A binder for this site has to handle grease and charge within a very small space. The target, a SnoaL-like domain-containing protein from Actinomycetes, offers a cavity lined with aliphatic and aromatic side chains, but mixed in with them are histidines, a glutamine, a lysine and several arginines. A loop that reaches inside displaces water from all of these, so it has to fit the nonpolar walls without stranding the polar groups.

Target sequence: MTAPARTDAPLGTAGPARPASWQVQAEVQDFYARQMRLLDEGRAEEWAETFTEDGVFAQNVKPEPWRGRAEIAARMRVGLDRLAARPVTRRHWLGMLIVDEGEEPGTWRCRFYALVFEVPDGGDPRPHLSAPGEDLLVRGEDGRLRIRHRLVEHDGAV

Starting binder, a 120-residue nanobody: QVQLQESGGGLVQPGGSLRLSCTASESISSFYTMGWYRQISGKERELVARINIGNGETDYSDSVKGRFTITRDNTKNTVYLQMNSLKRGDTAVYYCNADKGGVFDFFDIWGQGTQVTVSS

Co-folded model of the target and the binder:
């Protein structure tokens, strides 16, 4: 008896997804932890360095994806500047990771739940947003993981 | 896609009142802010009033302070703009805006606009 095909598998591929090694899974967890720290600290340009030069960041609630590290940095800078002007702090958590081997050597598909808390100045932390996402991760020639493609699918969008 | 539907615009004499409504197609409890911008003919859109959905704090442009009041009703996914003591200079298309924060950034949602005309 075979398990049903996973919905994240590419159409036309043979066989079920193959989980990444434990070492890669730990590396991905560390990568996301560091990436979220950059975001929470308002470091848009350093955060964008975690994407490949030709990286793509898509969200189903935006009319167009952001294409390329330079655009990703510029647009994130705008958003983080808007947040910094408000009396709140955000903390991002990426968890519930499912890390599978990608189609090419040195690539991985990681599915996650994003959880965002907001902490008003002088107030208590509260949940703000949660959404699933999927990254295509690649290992560069420098040995570092980077995001080639990120998709976030916010609930309630058509 | 999340949609915003405005209503309540119309023709009114100077000194009169109107109440605008903006209803979202989904729960607004996850939105960061909602508010109203207006576009006076030949000018850029400008902020009129904005409310933080989470804590209820409000922000008004100087030109409308004391005359306009923004409120929210989370159970109806609606924000309201009560416009009193209207002046000819308030004539504009009024747009509802929601800033629905994304997981990693902000993004804006806009209504289609409703005309407010203040004329004798």
């Amino acid at each position: 008896m075979t398990a049903p095909a996973r919905t994240d598998a590419p159409l036309g591929t043979a066989g079920p997804a193959r989980p990444a090694s434990w070492q890669v899974q730990a590396e991905v967890q560390d990568f996301y932890a560091r990436q979220m720290r950059l975001l929470d600290e308002g470091r848009a340009e350093e955060w964008a360095e975690t994407f490949t030069e030709d990286g793509v960041f898509a969200q189903n609630v935006k009319p167009e994806p952001w294409r390329g590290r330079a655009e990703i940095a510029a647009r994130m800078r705008v958003g983080l500047d808007r947040l910094a002007a408000r009396p709140v702090t955000r903390r991002h958590w990426l968890g519930m990771l499912i890390v599978d081997e990608g189609e090419e050597p040195g690539t991985w598909r990681c599915r996650f739940y994003a959880l965002v808390f907001e902490v008003p100045d002088g107030g208590d932390p509260r949940p703000h947003l949660s959404a699933p996402g999927e990254d295509l991760l690649v290992r560069g020639e420098d040995g570092r993981l980077r995001i080639r493609h990120r998709l976030v699918e916010h609930d309630g969008a058509v | 896609q999340v949609q915003l539907q405005e209503s309540g615009g119309g023709l009114v004499q100077p000194g009169g009142s109107l109440r605008l409504s903006c209803t979202a197609s989904e729960s607004i409890s996850s939105f960061y802010t909602m508010g109203w911008y207006r576009q006076i003919s030949g000018k850029e859109r400008e902020l009129v009033a904005r409310i933080n959905i989470g804590n209820g704090e409000t922000d008004y442009s100087d030109s409308v302070k004391g005359r306009f009041t923004i409120t929210r009703d989370n159970t109806k996914n609606t924000v309201y703009l009560q416009m009193n003591s209207l002046k000819r200079g308030d004539t504009a298309v009024y747009y509802c805006n929601a800033d629905k924060g994304g997981v990693f950034d902000f993004f804006d949602i806009w209504g289609q606009g409703t005309q407010v005309t203040v004329s004798s």

Numbering is sequential along each chain and does not follow an antibody scheme. All the structures here are computational predictions, and every outcome comes from evaluating their interfaces, with nothing measured.

At the start, CDR3 makes most of the contact. Its V103 and F104 lie in the cavity, its D105 pairs with the target's K62, and its D99 and D108 pair with the target's R82. Each mutant is built on the running best and compared with it.

The first mutant, G101F in CDR3, is predicted to bind better. Glycine only grazes the target's R90, H128 and L129, whereas the phenyl ring rests against L83, R86 and H128. The binder's V103 also gains a backbone hydrogen bond to target R90, though it and F104 give up some nonpolar contact. The likely benefit is that a side chain now covers a patch that glycine leaves bare. This becomes the running best.

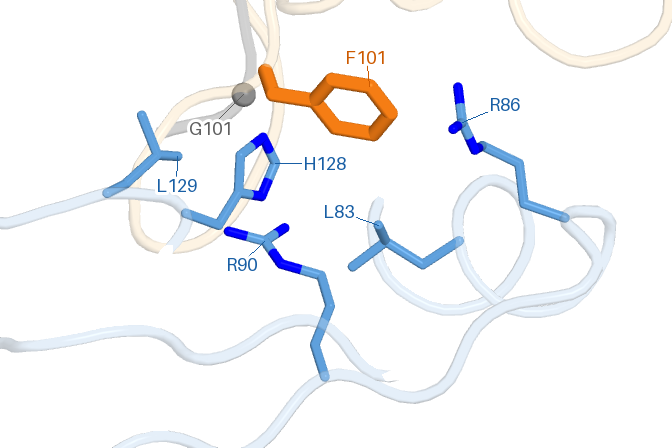
G101F, with the old side chain in gray, the new one in orange, and target residues including L83, R86 and H128 in blue. In every panel, a dashed line is a polar contact in that particular model; a bond that most other predictions lack is treated as absent in the text.

With Y32F in CDR1, predicted binding is essentially unchanged. Tyrosine lies against the target's R82 and R86, and phenylalanine against R86 and V88. The hydroxyl has no evident hydrogen bond to lose, which may be why removing it matters little. The running best keeps Y32.

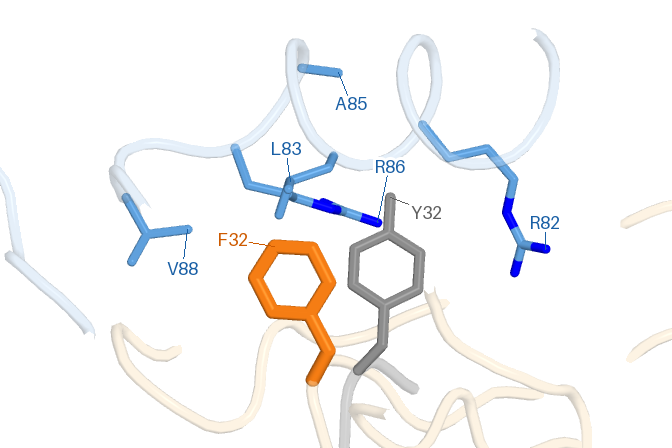
Y32F near target R82, R86 and V88.

Combining Y32I, G54L in CDR2 and V103I is computed to be unfavorable. I32 gives up the ring's contact with target R82 and hardly reaches R86, while L54 finds no lasting partner. I103 keeps valine's backbone hydrogen bonds and touches more of the target's sheet, adding A114, L129, S130 and A131. The lost ring is a plausible cost, but the three effects cannot be separated, and none of the substitutions is kept.

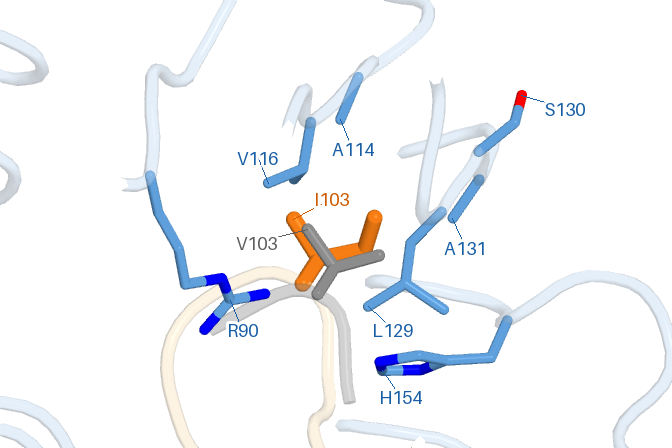
V103I among target A114, V116, L129, S130, A131 and H154.

Y32F together with F107Y in CDR3 is predicted to strengthen binding. F32 lies against target R82 and R86, just as tyrosine does. Y107 keeps the contact with V61 and trades K62 for H154, and the binder's V103 now reaches target S130 and A131. Since Y32F alone is neutral, the gain probably comes from F107Y or from the pairing, perhaps through better seating of the loop. Both go into the running best.

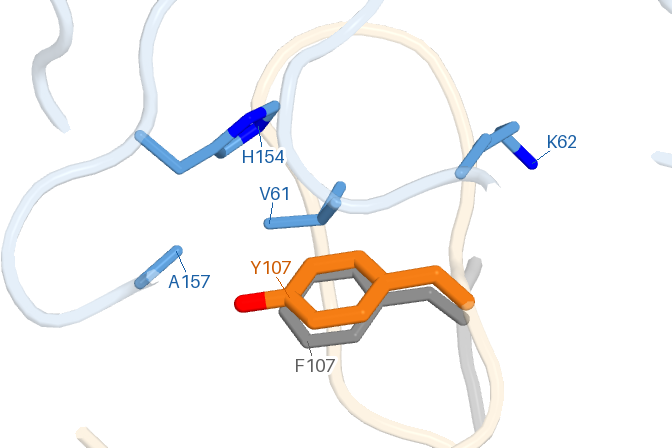
F107Y beside target V61, K62 and H154.

The CDR3 mutant D99F, F101Y, Y107W is predicted to bind far worse. F99 still touches target R82 but cannot form aspartate's salt bridge. Y101 exchanges R86 for R90, and W107 exchanges H154 for K62. The whole pose moves: the binder's F104 gains contacts, but V103 leaves target S130 and A131, and Q1 loses a backbone hydrogen bond to target G156. Three enlarged side chains may be more than the loop can accommodate in place, and the set is dropped.

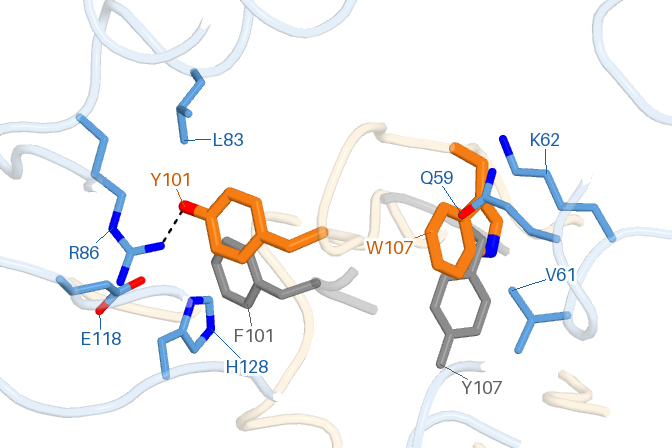
F101Y and Y107W, with target V61, K62, L83, R86 and H128.

V103S alone leaves the binder much less likely to bind, by the model. Serine holds the backbone hydrogen bonds to target H92 and H154, but loses the one to R90 along with valine's contacts with A114, V116, S130 and A131. A small polar group is presumably a poor filler for this largely nonpolar recess. V103 stays.

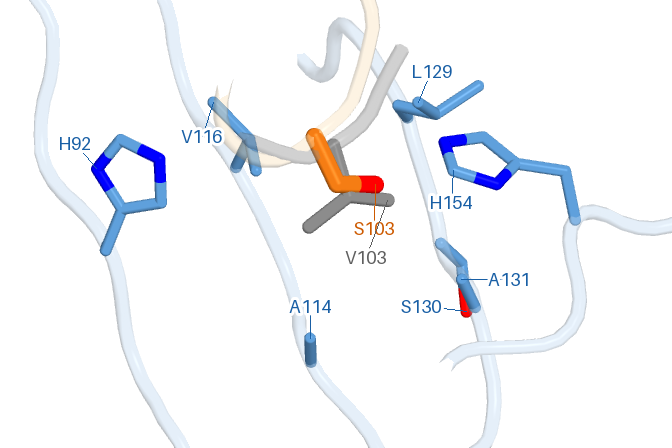
V103S facing target H92, A114, V116, L129 and H154.

For F101T with V103L, predicted binding is sharply reduced. T101 hydrogen bonds to target R90 and H128 but abandons the ring's contacts with L83 and R86. L103 keeps most of valine's neighbors, losing S130 and the backbone bond to R90. Threonine may be too short for its patch, or leucine's different branching may fit poorly. Neither is carried forward.

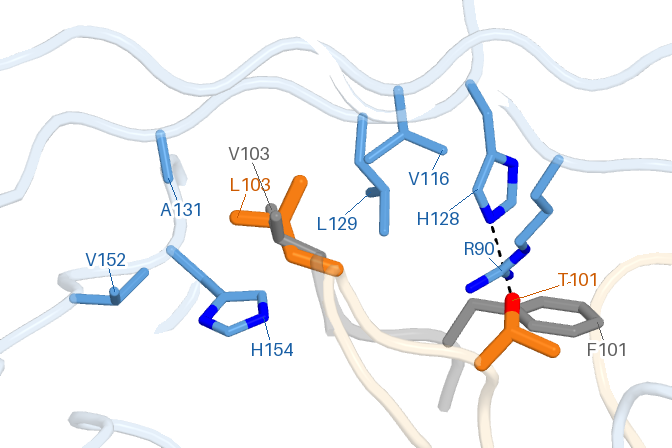
V103L and F101T, with target R90, V116, H128, L129 and H154.

F101W plus F106M, both in CDR3, is predicted to weaken binding. Tryptophan touches the same target L83, R86 and H128 as phenylalanine, so its extra bulk finds no new partner. M106 keeps the backbone bond to K62 and the contact with R82 but loses G79. The binder's V103 and Y107 also shed contacts, hinting at a less snug loop. The running best stands.

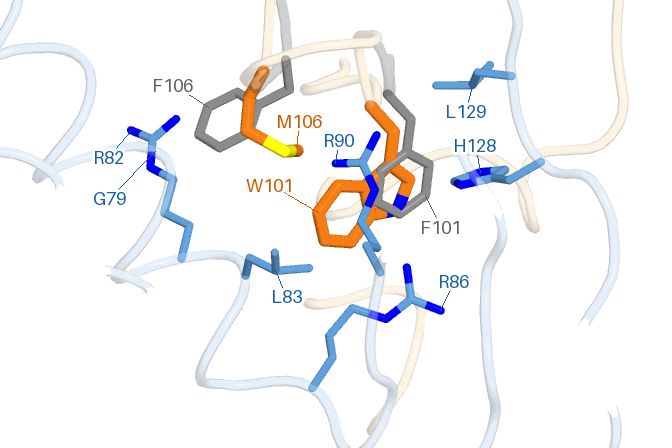
F101W and F106M near target G79, R82, L83, R86 and H128.

The pair F101G and F106S is computed to be strongly unfavorable. The model cannot place this mutant with any confidence, so there are no new contacts to interpret. The substitutions remove the rings that cover target L83, R86 and H128 on one side and G79 and R82 on the other, which probably leaves too little to position the loop. Both are discarded.

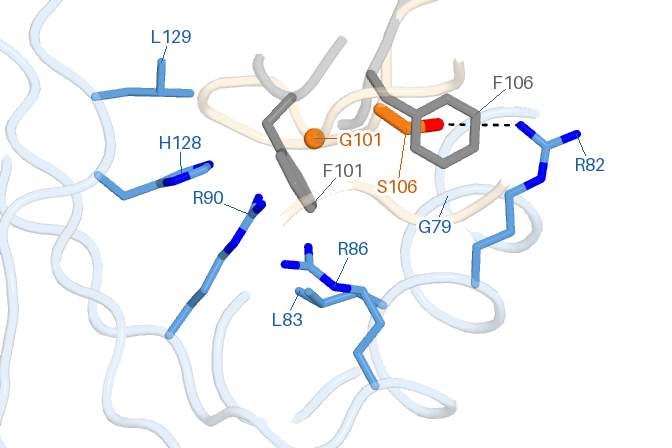
F106S and F101G, with target G79, R82, L83, R86 and H128.

Predicted binding is improved by D99A. Aspartate's salt bridge to target R82 disappears, and alanine scarcely reaches that residue. Instead the binder's T33 hydrogen bonds to R82 and its F32 gains target L83, although its R50 comes close to the like charge of R82 and its Q1 and Y107 lose contacts. The contacts do not clearly explain the gain. One possibility is that the salt bridge does not repay the cost of stripping water from the carboxylate. A99 joins the running best.

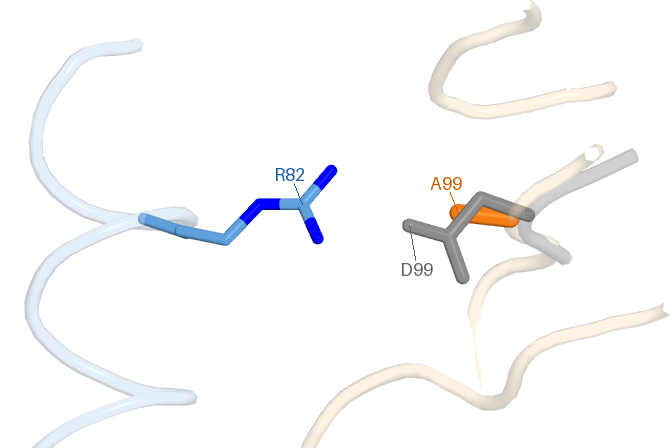
D99A next to target R82.

D105G, in CDR3, is predicted to weaken binding severely. Aspartate hydrogen bonds to target Q59, forms a salt bridge with K62 and sits against W66, while glycine has only a faint contact with R90. The neighboring V103 and F104 lose some contacts too. Unlike D99, this acid appears to earn its place, though glycine's flexibility could add to the loss. D105 is retained.

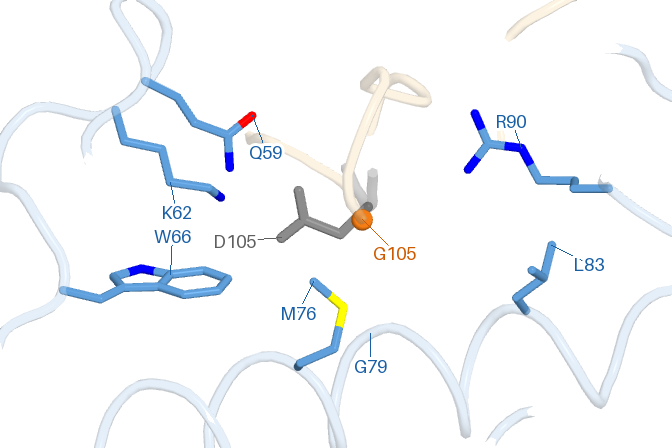
D105G, with target Q59, K62, W66 and R90.

The mutant carrying N52Y in CDR2, F101E and F106L is more likely to bind, by the model. Y52 reaches target A85, where asparagine only brushes R86. E101 preserves the contacts with L83 and H128 and adds salt bridges to R86 and R90 and a hydrogen bond to H128, despite coming near the target's acidic E118. L106 keeps the backbone bond to K62 and lies against R82 and L83. The binder's D108 pairs with target R82, and its R50 is no longer close to that arginine.

Glutamate looks well suited here, with a hydrocarbon stem for the nonpolar contact and a charged tip for the arginines, but the credit belongs to the three substitutions together. All enter the running best.

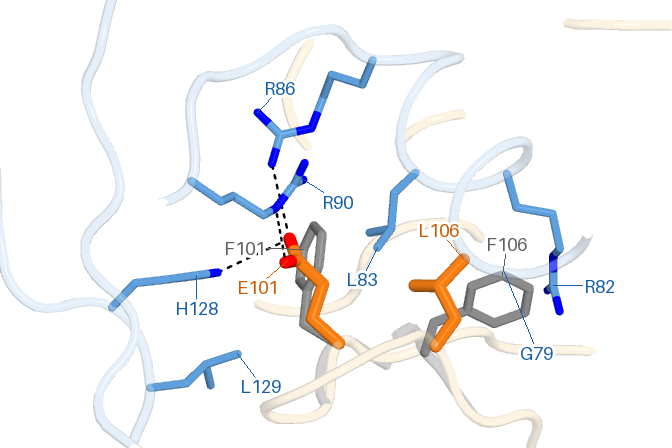
F101E and F106L among target R82, L83, R86, R90 and H128.

F104D, in CDR3, leaves predicted binding about the same. Phenylalanine touches target M36, L39, F57, H92, L94, R150 and V152, and aspartate keeps only F57. The backbones of the binder's G102 and V103 gain hydrogen bonds to target R90, which may compensate in part. Even so, the contacts do not really explain why an acid is tolerated in so nonpolar a pocket. The running best keeps F104.

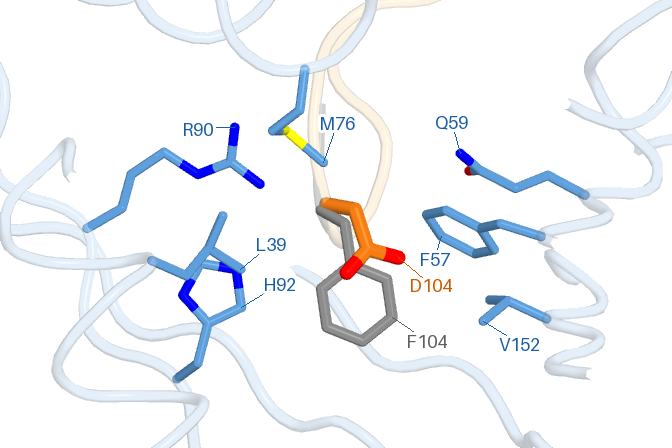
F104D, with target L39, F57, R90, H92 and V152.

G102P, also in CDR3, is predicted to bind much worse. Glycine makes only glancing contact with target L129 and H154, while proline presses against Q59, V61 and H154, and the binder's Y107 gains contacts as well. However, L106 loses its backbone hydrogen bond to target K62. Proline restricts backbone angles and has no amide hydrogen, so it probably distorts a turn that glycine makes easily. G102 remains.

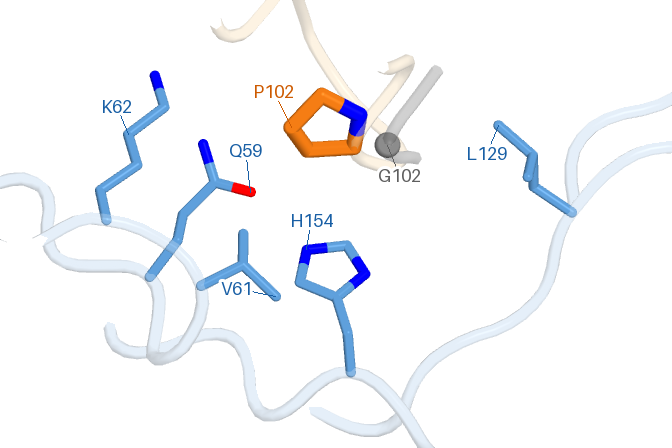
G102P near target Q59, V61, L129 and H154.

With F32L and V103I, predicted binding is reduced. L32 keeps target L83 and R86 but loses R82. I103 holds the same backbone hydrogen bonds as valine, with its side chain trading H154 for V152. This echoes the earlier mutant that paired an aliphatic residue at 32 with I103, and again either position could be responsible. The pair is set aside.

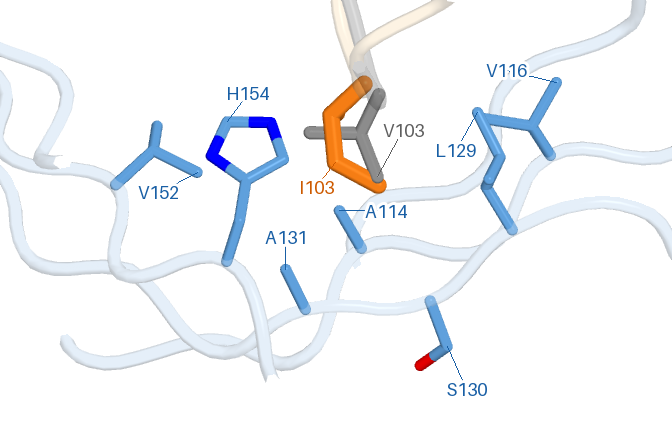
V103I, with target A114, V116, L129, V152 and H154.

L106Y is computed to be unfavorable. Tyrosine keeps the backbone bond to target K62, touches G79 and R82, and hydrogen bonds to R82, but it loses leucine's contact with L83. The binder's R50 also ends up near target R82 again. The new hydrogen bond seems not to offset the poorer nonpolar fit and the likely repulsion, so L106 stays.

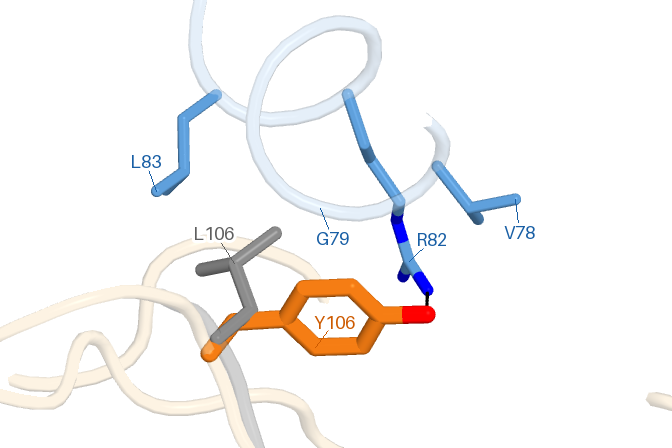
L106Y beside target G79, R82 and L83.

L106Q is also predicted to bind worse. Glutamine retains leucine's contacts with target K62, R82 and L83, and adds contact with G79 and a hydrogen bond to its backbone. The contacts alone do not account for the loss. Taken with the tyrosine result, it suggests that a polar group costs more to desolvate against this helix than it recovers. The running best is unchanged.

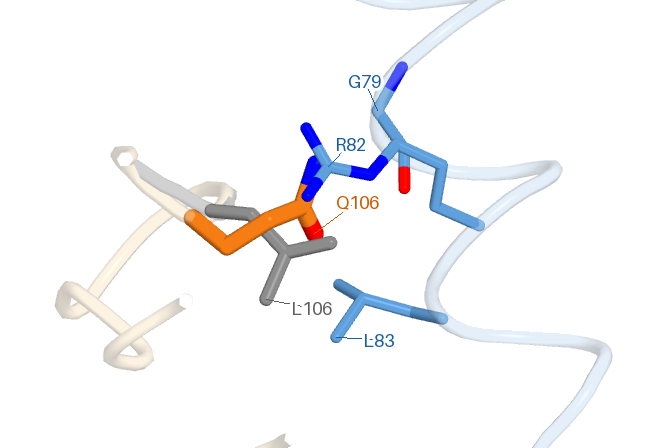
L106Q beside target G79, R82 and L83.

The charge reversal D105K is predicted to weaken binding. Lysine still hydrogen bonds to target Q59 and touches W66, and it swaps M76 for F57, but the salt bridge to K62 is gone. The binder's V103 and L106 lose their backbone bonds to target H154 and K62, respectively. As with glycine, removing the acid seems to unsettle the surrounding loop, and the substitution is not kept.

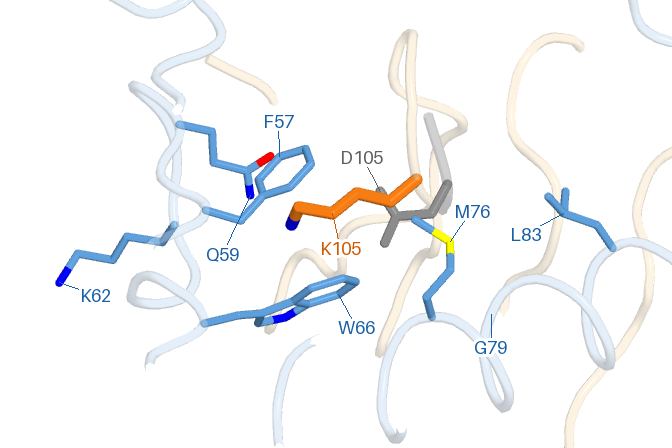
D105K, with target F57, Q59, K62, W66 and M76.

The best design overall carries Y32F, N52Y, D99A, F101E (originally glycine), F106L and F107Y. It is predicted to bind far better than the starting nanobody, and its interface is modelled with confidence.

Final sequence: QVQLQESGGGLVQPGGSLRLSCTASESISSFFTMGWYRQISGKERELVARIYIGNGETDYSDSVKGRFTITRDNTKNTVYLQMNSLKRGDTAVYYCNAAKEGVFDLYDIWGQGTQVTVSS

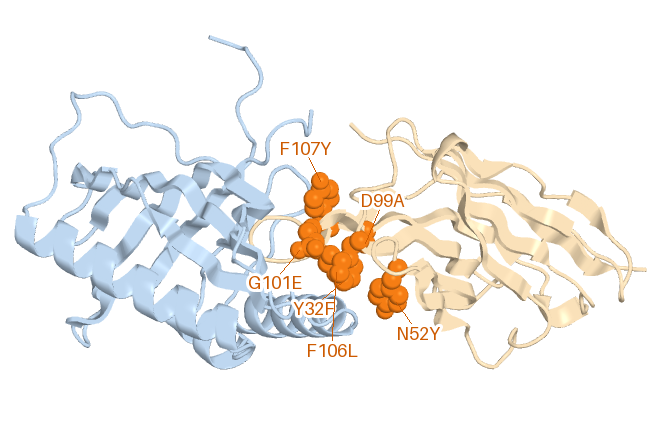
The final complex, with the target in pale blue, the binder in pale orange, and the side chains that differ from the start as orange spheres.

For this target, the predictions favor a CDR3 that enters the cavity with a few closely matched side chains. The clearest preferences are glycine at 102, a compact nonpolar valine at 103 with its backbone bonded to target H92 and H154, and aspartate at 105 for target Q59 and K62. Position 101 benefits from a side chain long enough to cover target L83 and H128, either phenylalanine or, in the final combination, a glutamate that also pairs with R86 and R90. Position 106 does best with a nonpolar residue such as leucine against the target's helix.

Around that core, the favored designs have an aromatic ring at 32, tyrosines at 52 and 107, and alanine at 99, though neither tyrosine is tested alone. F104 fills a large pocket, yet its tolerance of aspartate shows that extensive contact need not mean a large predicted contribution. The predictions argue against proline at 102, serine at 103, removing or reversing the charge at 105, polar groups at 106, and enlarging or shrinking several CDR3 side chains at once.